The starting design was a 63-residue minibinder set against a SAR1 family GTPase from Giardia intestinalis.

Target sequence: MHLIKLGIFGAVHSGKSTIAEFYTELTKRDDKGNLPQYVPTVGLRILESEKRLTDESGSQVDVSLQIWDASGDPAYEFAYNRIAEQLDGLIIVVPSTELNIDKYVRRYYDLITPNTKFSSGAGIGFILVFVHYNGKIAGRDVFLEDRTLATIPVIKTSMDAEPSRISTAIDDFVHKCHLAKASADNDLLVLN

Starting design: MSAIEEVDGEYFQRWEDTMEDADGNEVDIFLLGYFEPERDADGNVVRLTRKEIDIKFVPRDER

Every structure and every effect on binding described here came from computational prediction, and none was measured.

The binder's fourth strand lay alongside a target strand, with Lys51, Ile53 and Ile55 making backbone hydrogen bonds to the target's Glu48, Ile46, Leu44 and Gly43. At one end, binder Arg50 formed a salt bridge with target Glu48, and binder Glu52 paired with target Arg29 and Arg45. At the other, binder Phe57 rested against the target's Leu44, Tyr76, Phe78 and Ala79. Binder residues from the other strands reached the target's Leu35–Pro36 loop and its Phe78 and Arg82.

Each mutant carried two swaps in the binder and was compared with the working design, the best found up to that point.

## Mutant 1: positions 53 and 56

Ile53→Asp with Lys56→Arg was strongly disfavored by the calculation. Ile53 had paired its backbone with target Ile46, and Lys56 had lain against target Val39, but the mutant could not be placed reliably. Aspartate is a poor strand former and may have unsettled the pairing, though the swaps were not tested separately.

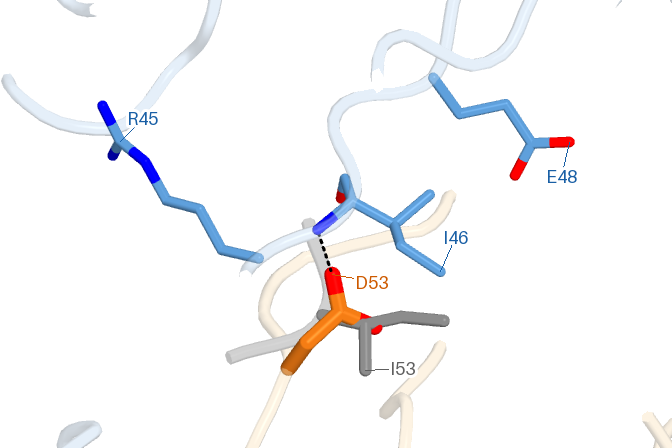
Ile53→Asp near target Arg45, Ile46 and Glu48, with the old side chain gray, the new one orange and target residues blue. Dashes in these pictures mark polar contacts in a single prediction; only those that persist from model to model count as bonds in the text.

## Mutant 2: positions 32 and 53

Leu32→Phe with Ile53→Val gave a large predicted loss. Leu32 had made no lasting contact with the target, and valine, branched like isoleucine, should have suited the strand opposite target Ile46. Yet no dependable binding geometry emerged, which the earlier contacts do not explain.

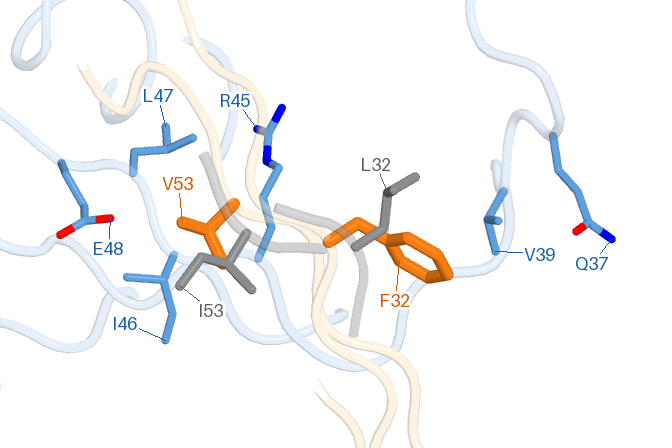
Ile53→Val and Leu32→Phe, overlaid on the earlier pose, near target Val39 and Arg45 to Glu48.

## Mutant 3: positions 52 and 53

Glu52→Gln with Ile53→Phe was far inferior by the score, and its position on the target was uncertain. Neutral glutamine could not reproduce the salt bridges from Glu52 to target Arg29 and Arg45, while phenylalanine put a bulky ring in the middle of the paired strand. Either might have mattered.

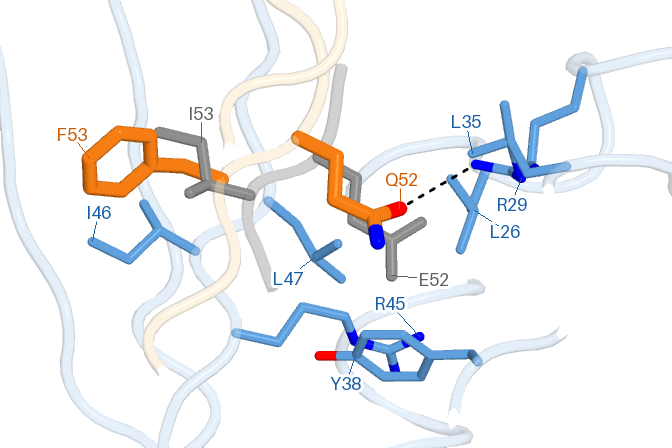
Glu52→Gln and Ile53→Phe near target Arg29, Arg45, Ile46 and Leu47.

## Mutant 4: positions 22 and 51

Ala22→Val with Lys51→Ala was expected to reduce affinity sharply. Ala22 had only grazed target Phe78 and Arg82, and Lys51 had bonded through its backbone to target Glu48. Alanine can make that bond too, but it favors strands less and lacks lysine's reach and charge. With no clear placement for the mutant, the cause remained open.

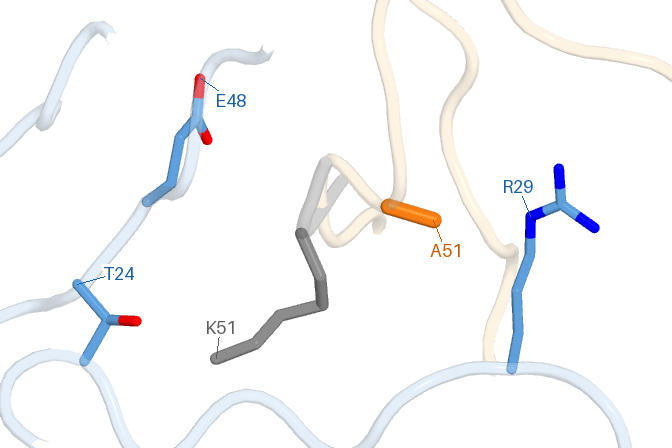
Lys51→Ala near target Thr24, Arg29 and Glu48.

## Mutant 5: positions 7 and 50

For Val7→Glu with Arg50→Glu, the predicted effect was strongly negative, and no trustworthy complex resulted. Val7 had made a nonpolar contact with target Pro36, and Arg50 a salt bridge with target Glu48. Reversing the charge at position 50 plausibly turned attraction into repulsion, while glutamate was also a poorer match for the proline.

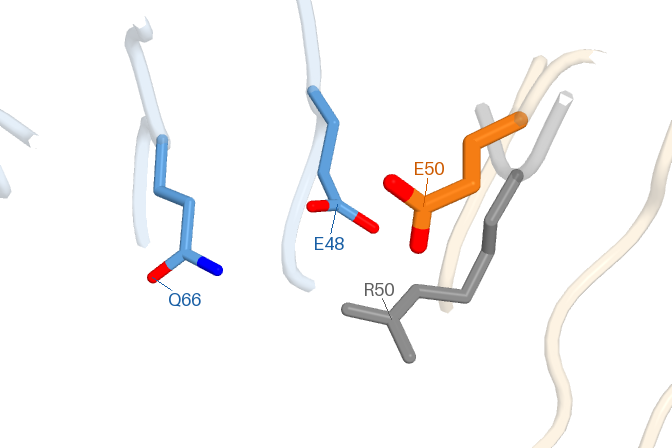
Arg50→Glu, overlaid on the earlier pose, near target Glu48 and Gln66.

## Mutant 6: positions 52 and 55

Glu52→Tyr with Ile55→Phe left predicted affinity about the same. Tyr52 gave up the salt bridges but still lay against target Arg45 and Leu47 and also reached Leu26, while binder Asp54 picked up a salt bridge to Arg45. Phe55 preserved isoleucine's backbone bonds and its packing with target Leu44 and Ile46. An acid at position 52 was apparently dispensable. The starting design remained the working design.

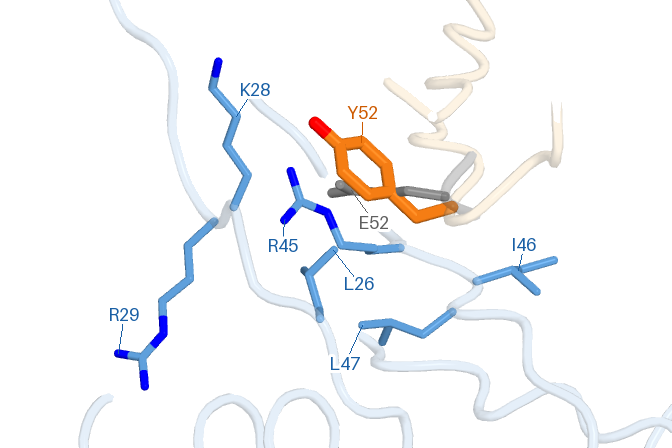
Glu52→Tyr near target Leu26, Arg29, Arg45 and Leu47.

## Mutant 7: positions 51 and 52

Lys51→Arg with Glu52→Arg was favored by the calculation. Arg51 kept the strand pairing, added hydrogen bonds to the backbone of target Thr24 and Glu48, and leaned on target Leu26. Arg52 lost glutamate's salt bridges but stayed against target Arg45 and Leu47, despite Arg45's like charge. Binder Asp54 now paired with Arg45, perhaps easing that repulsion. Arg51's added contacts are a plausible, unproven source of the gain. This mutant became the working design.

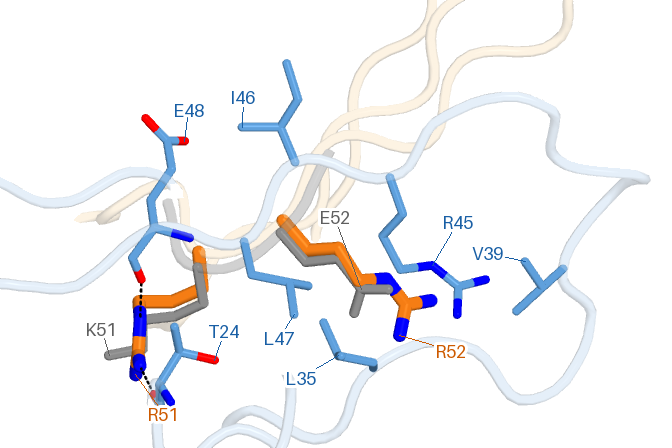
Lys51→Arg and Glu52→Arg near target Thr24, Arg45, Leu47 and Glu48.

## Mutant 8: positions 50 and 55

A large predicted loss followed Arg50→Asn with Ile55→Leu, and the binder found no well-defined placement. Asparagine could not supply the salt bridge to target Glu48. Leucine remained hydrophobic, but its different shape may have fitted target Leu44 and Ile46 less well than isoleucine had.

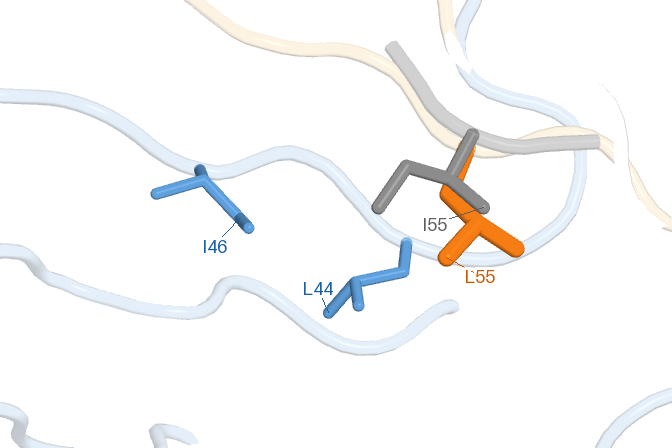
Ile55→Leu beside target Leu44 and Ile46.

## Mutant 9: positions 10 and 54

Glu10→Val with Asp54→Trp proved far inferior by the score. Val10 touched target Asn34 just as glutamate had. Trp54 spread across target Leu35, Val39, Pro40, Val42 and Arg45, but the salt bridge to Arg45 was gone, as was binder Arg52's packing against it. Broader contact was no advantage here, possibly because the ring left neighboring positive charges unbalanced.

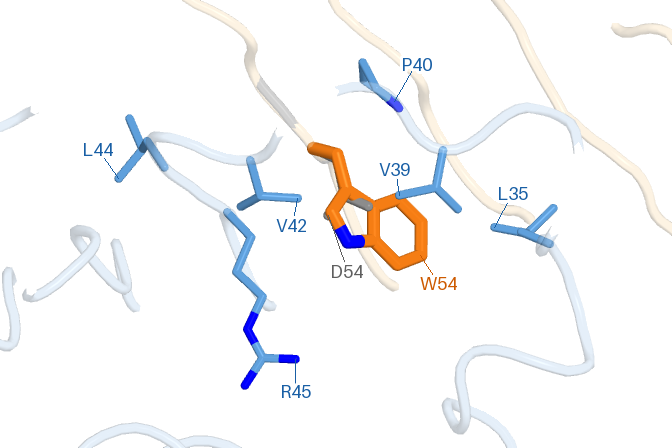
Asp54→Trp among target Leu35, Val39, Pro40, Val42 and Arg45.

## Mutant 10: positions 54 and 55

The calculation heavily disfavored Asp54→Ser with Ile55→Leu. Leu55 retained isoleucine's contacts, but little Ser54 only brushed target Val42 and Arg45, which aspartate had engaged by packing and charge. The binder shifted, and its Tyr34 and Arg52 lost their packing with target Leu35 and Arg45, respectively. The contacts point toward position 54, although Leu55 had now appeared in two poor mutants.

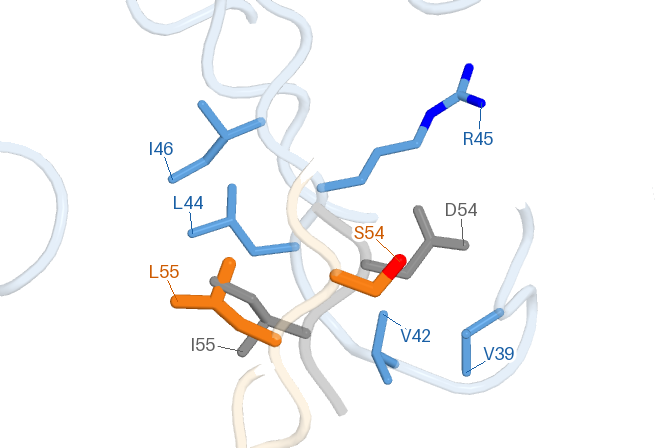
Asp54→Ser and Ile55→Leu near target Val42, Leu44, Arg45 and Ile46.

## Mutant 11: positions 34 and 36

Tyr34→Phe with Glu36→Gln was expected to enhance affinity. Phe34 kept the ring's contact with target Leu35 without the hydroxyl. Glu36 had sat close to target Asp30, so neutral glutamine, which lightly touched target Arg29, probably relieved a repulsion. Binder Arg52 also gained a hydrogen bond to the backbone of target Pro36, and binder Lys56 reached target Thr41. Both swaps entered the working design.

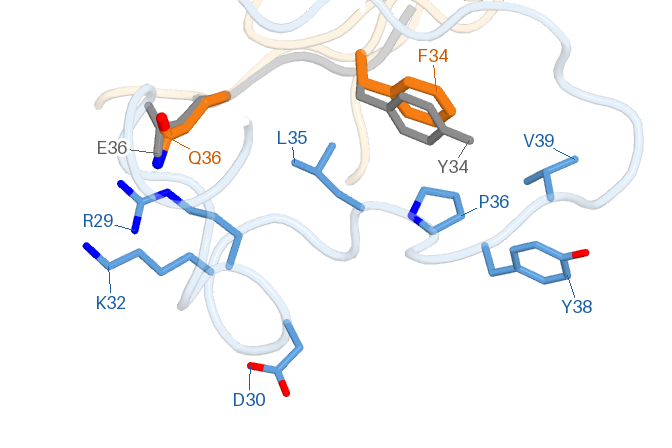
Tyr34→Phe and Glu36→Gln near target Arg29, Asp30, Leu35 and Pro36.

## Mutant 12: positions 10 and 39

Glu10→Ile with Arg39→Tyr made no appreciable difference to the score and was not kept. Ile10 merely skimmed target Asn34, against which glutamate had rested, and binder Pro37 took up contact there. Position 39 had no persistent partner before or after. Binder Asp54 lost its salt bridge to target Arg45, suggesting that this bond alone was not decisive.

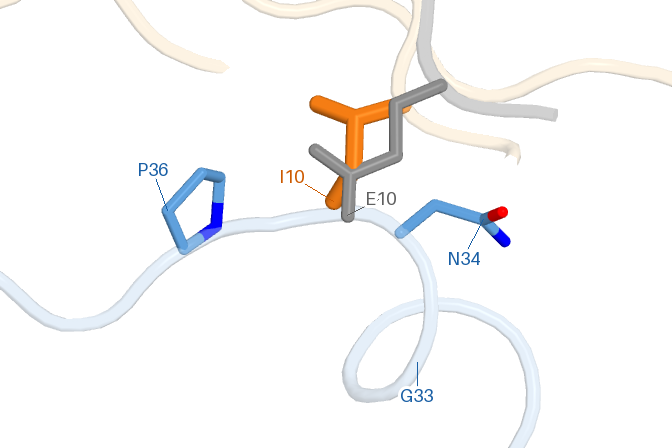
Glu10→Ile near target Gly33, Asn34 and Pro36.

## Mutant 13: positions 53 and 54

Ile53→Arg with Asp54→Asn brought a steep predicted loss. Arg53 maintained the backbone pairing with target Ile46 and added a salt bridge to target Glu48, while Asn54 kept touching target Val42 but lost the bridge to Arg45. Binder Arg51 and Arg52 also lost their hydrogen bonds to the backbone of target Thr24 and Pro36. Four consecutive arginines without a neighboring acid may have disturbed the strand's fit.

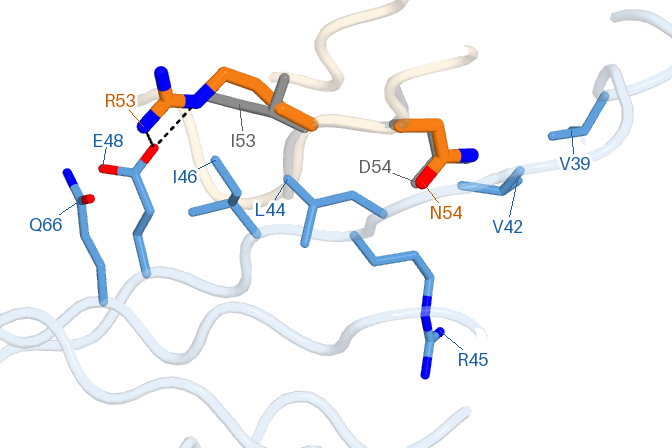
Ile53→Arg and Asp54→Asn near target Val42, Arg45, Ile46 and Glu48.

## Mutant 14: positions 2 and 19

Ser2→Gly with Met19→Phe was superior by the score. Position 2 had no regular contact with the target in either form. Met19 had lain against target Arg82, whereas Phe19 also covered target Phe78 and Ala79. An aromatic ring suits this largely nonpolar helical patch, making Phe19 the likelier contributor, though it was not tested alone. The working design took both swaps.

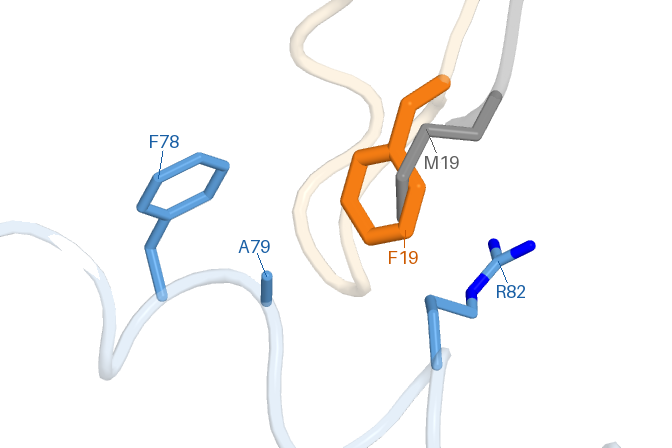
Met19→Phe against target Phe78, Ala79 and Arg82.

## Mutant 15: positions 11 and 56

The predicted effect of Tyr11→Phe with Lys56→Arg was roughly neutral, so the working design stood. Neither ring at position 11 engaged the target consistently. Arg56 held lysine's contact with target Val42 but let go of Thr41. That arginine was tolerated here hints that Asp53 was the greater problem in the first mutant.

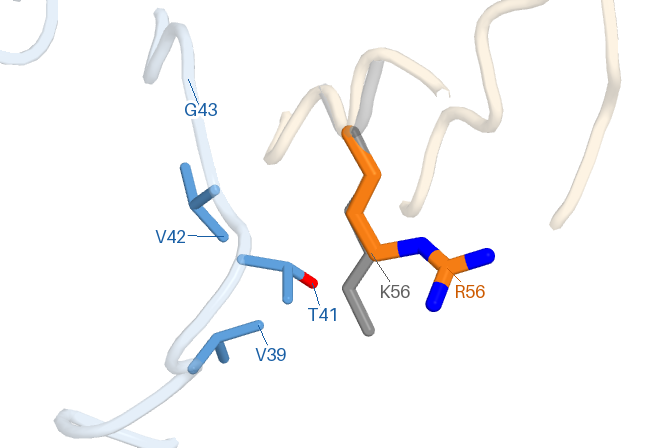
Lys56→Arg near target Val39, Thr41 and Val42.

## Mutant 16: positions 54 and 55

Asp54→Glu with Ile55→Arg was strongly disfavored by the calculation, leaving no reliable picture of the complex. Glutamate preserved the charge facing target Arg45 but lengthened the side chain. Arginine brought a charge where isoleucine had nestled against target Leu44 and Ile46, a likely mismatch with that hydrophobic surface.

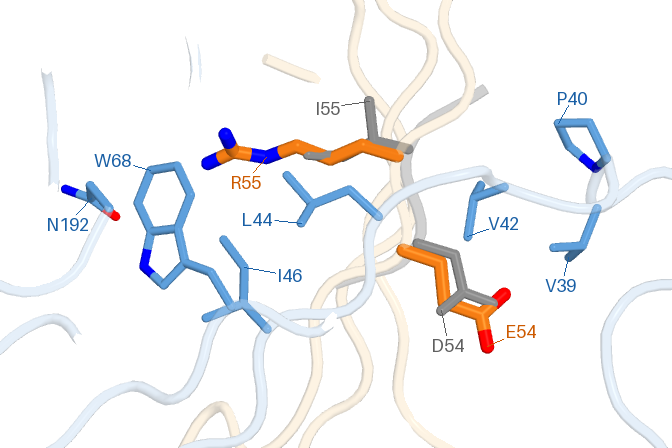
Asp54→Glu and Ile55→Arg near target Val42, Leu44 and Ile46.

## What the predictions favor

The best design overall was mutant 14, far superior to the start by the score. It carried Ser2→Gly, Met19→Phe, Tyr34→Phe, Glu36→Gln, Lys51→Arg and Glu52→Arg.

Final design: MGAIEEVDGEYFQRWEDTFEDADGNEVDIFLLGFFQPERDADGNVVRLTRRRIDIKFVPRDER

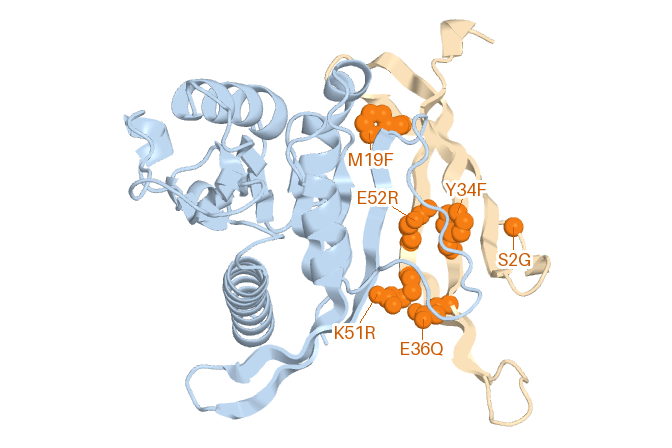
The final complex, with the target pale blue, the binder pale orange and side chains that differ from the start as orange spheres.

For this target, the predictions favor a binder strand paired with target residues 43 to 48. Along that strand, they favor Arg50 facing target Glu48, Arg51 reaching the backbone of target Thr24, and a long or aromatic side chain at 52 lying on target Arg45 and Leu47. Ile53 and Asp54 are best retained, since every mutant altering either fared much worse, although always alongside a second swap. Position 55 suits isoleucine or phenylalanine against target Leu44 and Ile46, and position 56 accepts lysine or arginine.

Around the strand, the best-scoring arrangement has binder Phe19 and the unvaried Phe57 on the target's Phe78–Ala79 patch, binder Phe34 on the Leu35–Pro36 loop, and neutral Gln36 in place of an acid near target Asp30. The predictions argue against removing the positive charge at 50, trimming 51 to alanine, placing leucine or arginine at 55, or adding bulk at 54 simply to touch more of the target.